# Mutating a nanobody against an Actinoplanes universal stress protein

A tryptophan set among arginines marks a loop of the target, a universal stress protein from Actinoplanes. The binding site combines this positively charged loop with a helical surface of leucines and glutamates.

Target sequence: MISSRVVLCGVDGSTTSLRAAMYAAGIARRERCRLVVAYVIAPGPFEWAVMGGGGLLAQLRAELSRTVEAEVRALVEDCPGTVTFVSRVGRPTDCLSAIADEVRADMVVVGVSRGWRRRCGVSVAAGLIRVGRWPVVVVP

Starting nanobody (VHH): EVQLVESGGGQVETGGSLRLSCQASGSILDFLLLAWFRQRPGKEREFVATISPRSGFTTYGSSVKGRFTISRDNAKSTVYLQMNSLKPEDTAVYYCYAYSSDDDSWGQGTQVTVSS

A model of the two together, with the target as the first chain:
């Protein structure tokens, strides 16, 4: 019997974030919860002008999302509940907070991410703790 | 900063084959995705193929699926594009691209010309 509780895991595609997804899947398996994995693409000072506009950027982001989803699903294939994958472009703390509200997350799991820190200049885990609306699990 | 250097471009007749290489200055295992893009004359740059260096998952653009194969050699820090059954519409500058959560990089491009 799968409960209505939801574990949200934020990933940036790094090895640390994939470890966080495995940990979140373990929680969801033990608690018989739904797992939502959110890939957040943090916009940076990317060279979009050299890519020739929004069509190529959208295509690249779709391929990144497809790649991350495939890797995540391979890692969590034995999760007994539904695994939902979503992707968003934006500041990771803002995106994860919005998704957590949308899915009514009972907790948010994130790794210690250098990628989001480098692209956004702040710790996403610290940001989620400052919002203060969900238990936050930080996977090293 | 990771540098990417493409090679293997050139001229080939319709139906021919070419193998492009892209050498990275560091380990490709650090990247989430390695890719080939191309820019055909008068067109915007477009997606060709991707590979995850860690898992080996690949995807292909519809116009090249079945004809092109992306692969990598992690020990040599190299990604390849094997192009078979080439058509004049494959004429383009081909670009190598590497993406990680904290960095991304483009190669300078290599010209492929497919003659009738």

All structures and outcomes here were computed, and the verdicts on binding express the predicted quality of an interface that no experiment has tested. Each step mutated the reference, meaning the best design up to that point. Residues are numbered sequentially along each chain, without an antibody numbering scheme.

## 1. Asp104→Gln

Asp104→Gln in CDR3 left predicted affinity essentially unchanged. The aspartate had only grazed target Phe46 and Arg119, while the glutamine rested against Phe46. Binder Tyr99 and Ser100 lost their contacts with Arg119, so gains and losses may have cancelled. The starting design remained the reference.

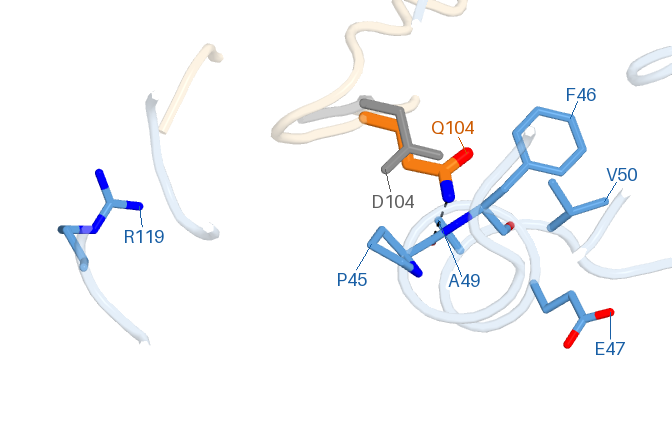
Asp104→Gln near target Phe46 and Arg119, with the old side chain in gray, the new one in orange and target residues in blue. Here and below, any dashes link polar atoms that lie close in one sampled model; the text goes by what most predictions agree on, which may be fewer bonds.

## 2. Ser55→Leu

With Ser55→Leu in CDR2, predicted affinity increased. The serine had made no lasting contact, whereas the leucine reached target Glu71. Glutamate carries its charge at the end of a short hydrocarbon stem, which a nonpolar neighbor can cover, and this may explain the gain. The mutant became the reference.

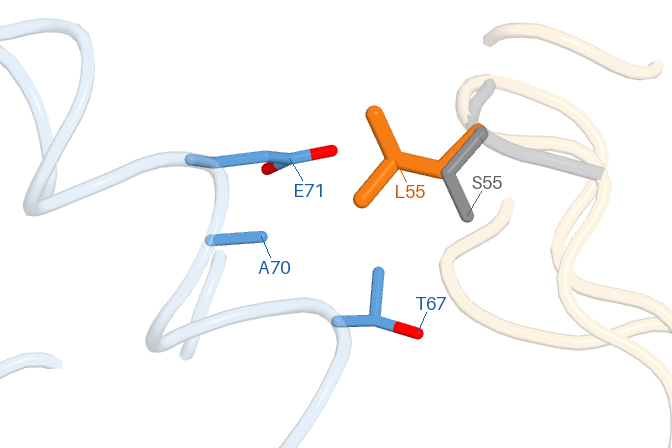
Ser55→Leu beside target Thr67, Ala70 and Glu71, with the old binder laid onto the new pose.

## 3. Arg54→Lys

The CDR2 mutation Arg54→Lys underperformed in silico. Arginine had formed a salt bridge with target Glu71, but lysine found no stable partner. Positive charge alone was evidently insufficient, perhaps because lysine is shorter and lacks arginine's broad, hydrogen-bonding guanidinium group. Arg54 stayed.

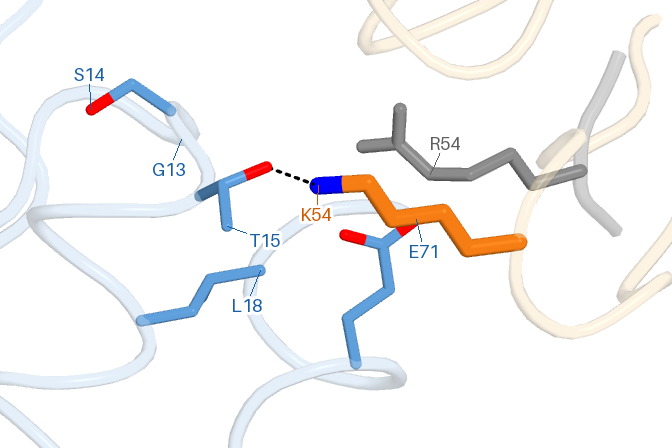
Arg54→Lys with target Gly13, Thr15 and Glu71.

## 4. Tyr99→Phe

The predicted effect of Tyr99→Phe in CDR3 was neutral. Like tyrosine, phenylalanine lay against target Leu64 and Arg119, and it also touched Trp48, while binder Leu55 picked up Ala70. The tyrosine hydroxyl therefore seemed dispensable. With no clear gain, the reference kept Tyr99.

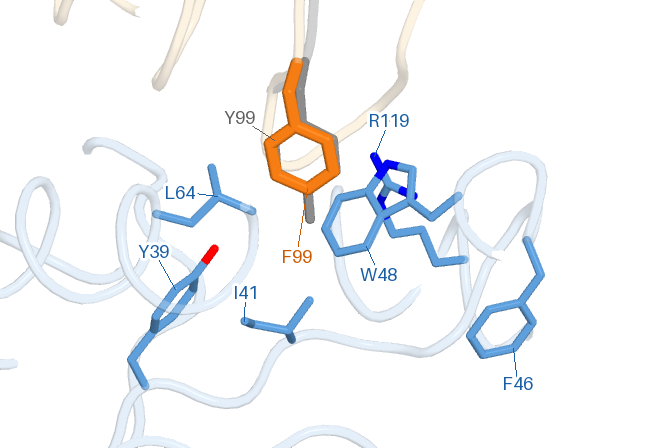
Tyr99→Phe among target Trp48, Leu64 and Arg119.

## 5. Tyr99→Trp

Predicted affinity decreased with Tyr99→Trp. The larger ring held on to target Leu64 but lost Arg119, and binder Leu32 exchanged its contact with Gly13 for one with Thr67. The indole may have fitted poorly in a space that accepted a single ring. The mutation was dropped.

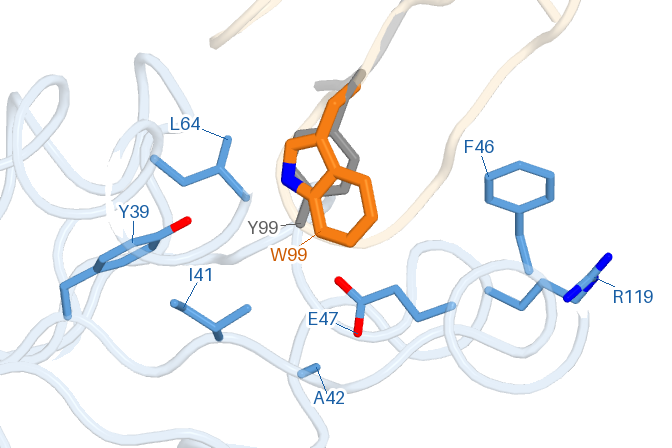
Tyr99→Trp near target Tyr39, Leu64 and Arg119.

## 6. Thr59→Val

Thr59→Val in CDR2 had a negative predicted effect. Threonine had sat against target Glu63, and had hydrogen-bonded to it in the starting model. Valine, similar in shape but without a hydroxyl, met target Gln59 and Leu60 in a shifted pose. Binder Leu32 lost Val68, and binder Phe57 moved from Ala70 to Glu63. The hydroxyl may have helped keep the nanobody in register, and Thr59 was retained.

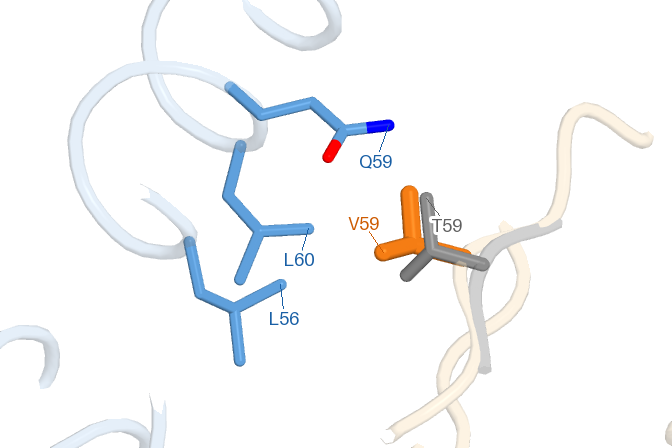
Thr59→Val with target Leu56, Gln59 and Leu60, the old binder laid onto the new pose.

## 7. Leu55→Thr

The Leu55→Thr variant underperformed the reference in silico. Leucine's contact with target Glu71 disappeared, and a new backbone hydrogen bond from binder Asp103 to Arg119 did not make up for it. Like the original serine, threonine was probably too short and polar to cover this part of the helix. Leu55 remained.

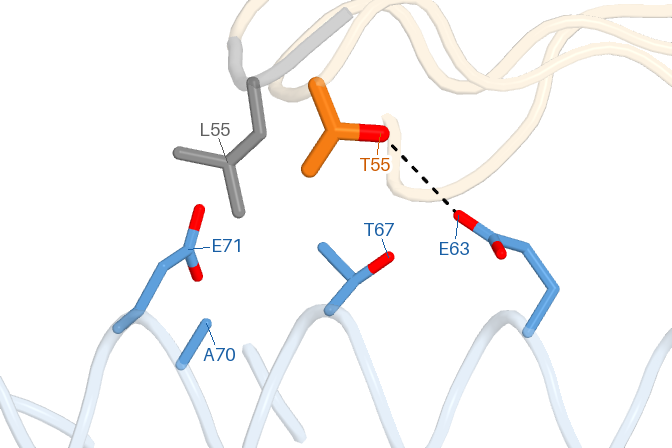
Leu55→Thr facing target Thr67, Ala70 and Glu71.

## 8. Phe57→Arg

Phe57→Arg in CDR2 outperformed the reference in silico. Both side chains leaned on target Ala70, so the immediate contact did not explain the result. The additions came elsewhere: binder Leu32 reached Thr67, Leu55 reached Ala70, and framework Trp106 reached Val50.

In later models, Arg57 hydrogen-bonded to target Thr67 and formed a salt bridge with Glu63, despite lying near the like-charged Arg66. Phenylalanine can make neither bond, which may be part of the reason. The mutation was carried forward.

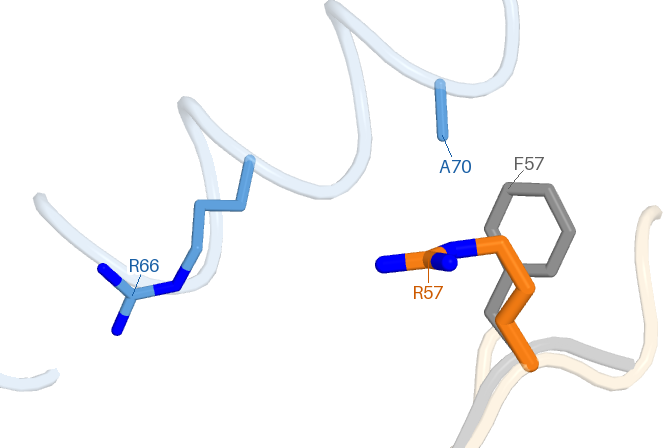
Phe57→Arg beside target Arg66 and Ala70, with the old binder laid onto the new pose.

## 9. Asp103→Tyr

Asp103→Tyr in CDR3 made no appreciable difference to predicted affinity. Neither residue held a persistent contact with the target in this comparison. A side chain that remains largely in solvent can often change size and charge with little consequence. The reference kept Asp103.

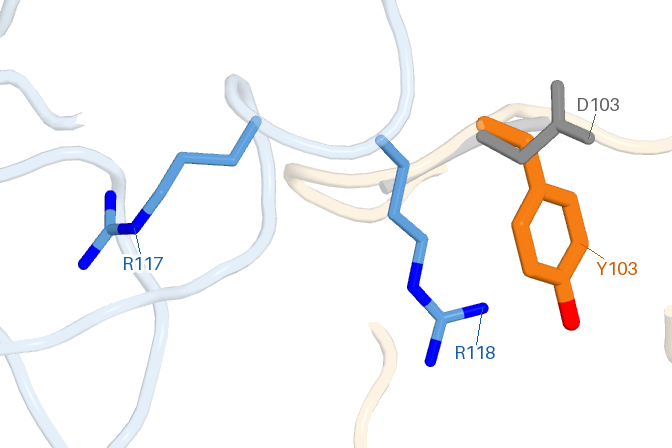
Asp103→Tyr near target Arg117 and Arg118.

## 10. Leu32→Ile

For Leu32→Ile in CDR1, the predicted effect was positive. Leucine had touched target Leu64, Thr67 and Val68. Isoleucine kept Leu64 and Thr67 but traded Val68 for Gly13, in a neighboring loop. The two isomers differ in where they branch, so the gain plausibly came from a better fit between helix and loop. The Ile32 design became the reference.

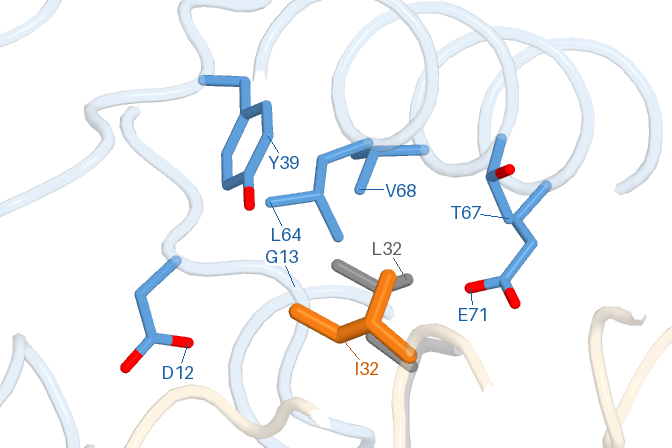
Leu32→Ile among target Gly13, Leu64, Thr67 and Val68.

## 11. Leu55→Met

Leu55→Met performed on a par with the reference in silico. Methionine covered target Ala70 and Glu71, just as leucine did. This suggested that the position needed nonpolar reach more than one exact shape. Leucine was kept.

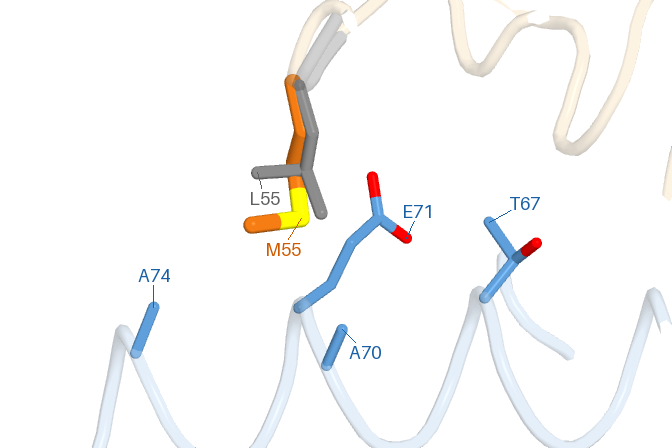
Leu55→Met against target Ala70 and Glu71.

## 12. Asp102→Glu

Predicted affinity held steady after Asp102→Glu in CDR3. Aspartate had hydrogen-bonded to the backbone of target Gly115, whereas the longer glutamate only brushed Gly115, Arg117 and Arg118. Binder Arg45 also lost contact with Leu56. The contacts did not explain why these losses were tolerated, though keeping a negative charge beside the basic loop may have helped. Asp102 stayed in place.

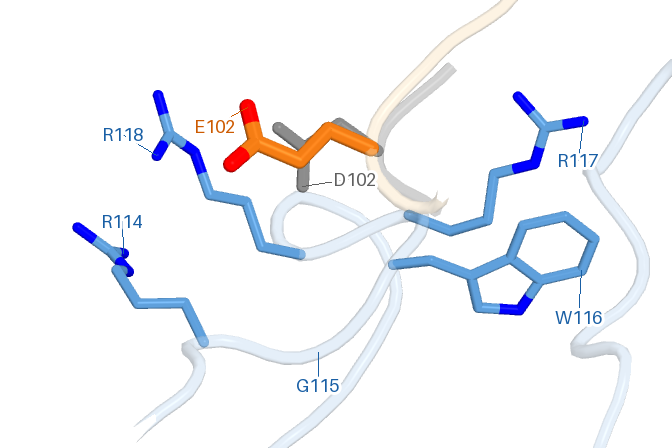
Asp102→Glu beside target Gly115, Arg117 and Arg118.

## 13. Tyr99→Asp

Tyr99→Asp lowered predicted affinity. In this reference, tyrosine lay against target Leu64 and Arg117. Aspartate kept only Leu64 and formed no salt bridge, probably leaving a charge in partly nonpolar surroundings. Taken with phenylalanine and tryptophan, this pointed to a preference for a single aromatic ring. Tyr99 was retained.

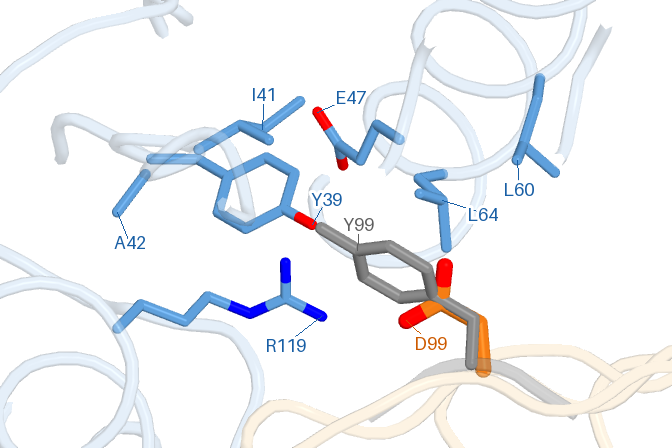
Tyr99→Asp near target Ile41, Leu60 and Leu64.

## 14. Leu55→Ile

The Leu55→Ile mutation was about neutral in silico. Isoleucine still touched target Glu71 but no longer Ala70, and binder Ile32 and Arg57 both lost their contacts with Thr67. Across the variants at position 55, contact with Glu71 was what separated leucine, methionine and isoleucine from serine and threonine. The reference was unchanged.

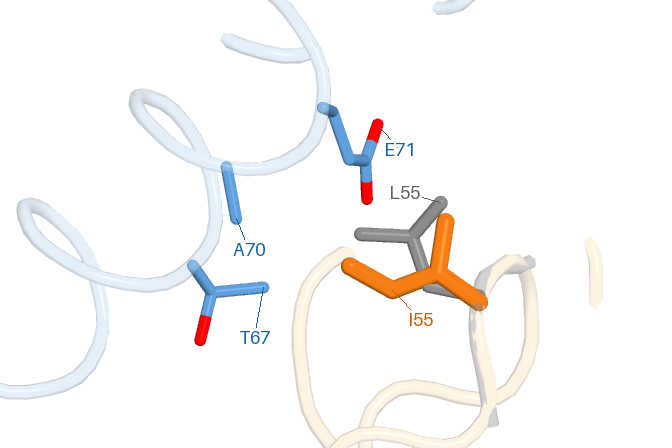
Leu55→Ile with target Thr67, Ala70 and Glu71.

## 15. Arg54→Asn

Arg54→Asn brought a decrease in predicted affinity. Arginine had bridged to target Glu71, hydrogen-bonded to the Gly13 backbone and rested on Thr15. The short, neutral asparagine merely skimmed Glu71.

CDR3 gained contacts with target Pro45, Phe46 and Trp48, but binder Arg45, Arg57 and Trp106 lost theirs with Leu56, Thr67 and Val50, respectively. As with lysine, the likely cause was the loss of an anchor that depended on arginine's reach and head group. The mutation was not kept.

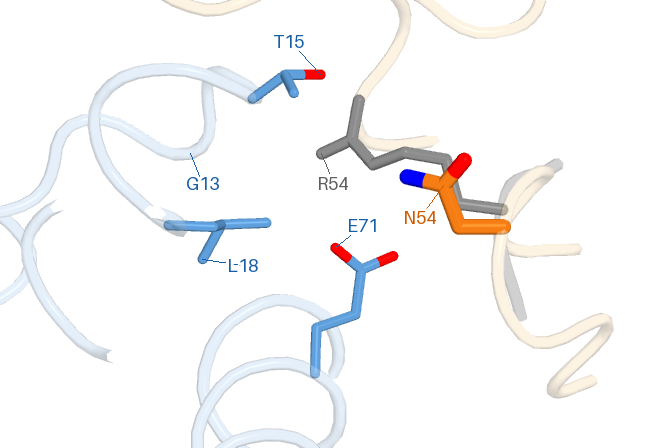
Arg54→Asn near target Gly13, Thr15 and Glu71.

## The final design

The best design was the reference established in step 10, carrying Leu32→Ile, Ser55→Leu and Phe57→Arg. It outperformed the starting nanobody in silico by a wide margin, and its interface was predicted with confidence.

Final sequence: EVQLVESGGGQVETGGSLRLSCQASGSILDFILLAWFRQRPGKEREFVATISPRLGRTTYGSSVKGRFTISRDNAKSTVYLQMNSLKPEDTAVYYCYAYSSDDDSWGQGTQVTVSS

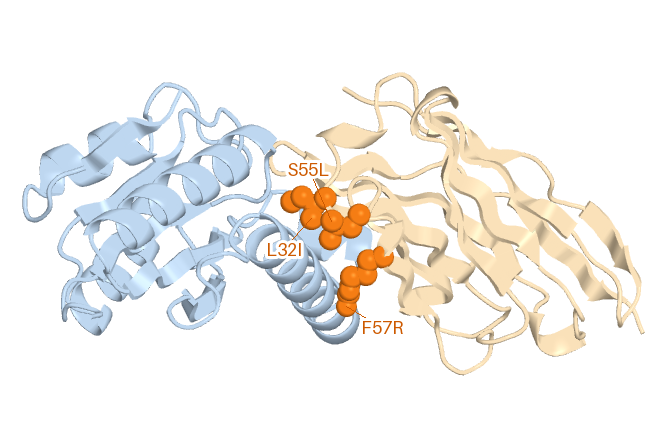
The whole final complex, with the target in pale blue, the binder in pale orange and side chains that differ from the start as orange spheres.

## What this target wants from a binder

Around target Glu71, the predictions favored arginine at binder position 54, reaching across to the Gly13 loop, and a sizeable nonpolar side chain at 55, whether leucine, methionine or isoleucine. Near Glu63 and Thr67, they favored the polar pair Arg57 and Thr59. Against Leu64, they preferred isoleucine to leucine at 32, and tyrosine or phenylalanine at 99.

Binder Leu33, Phe37, Phe47, Tyr97 and Trp106 covered the target's nonpolar patch of Val50, Met51, Leu56, Leu60 and Leu64, although none was tested by mutation. CDR3 residues 100 to 104 met the basic loop largely through hydrogen bonds involving backbone, which may explain why the substitutions at 102, 103 and 104 mattered little.

The predictions argued against lysine or asparagine at 54, small polar residues at 55, valine at 59, and tryptophan or aspartate at 99.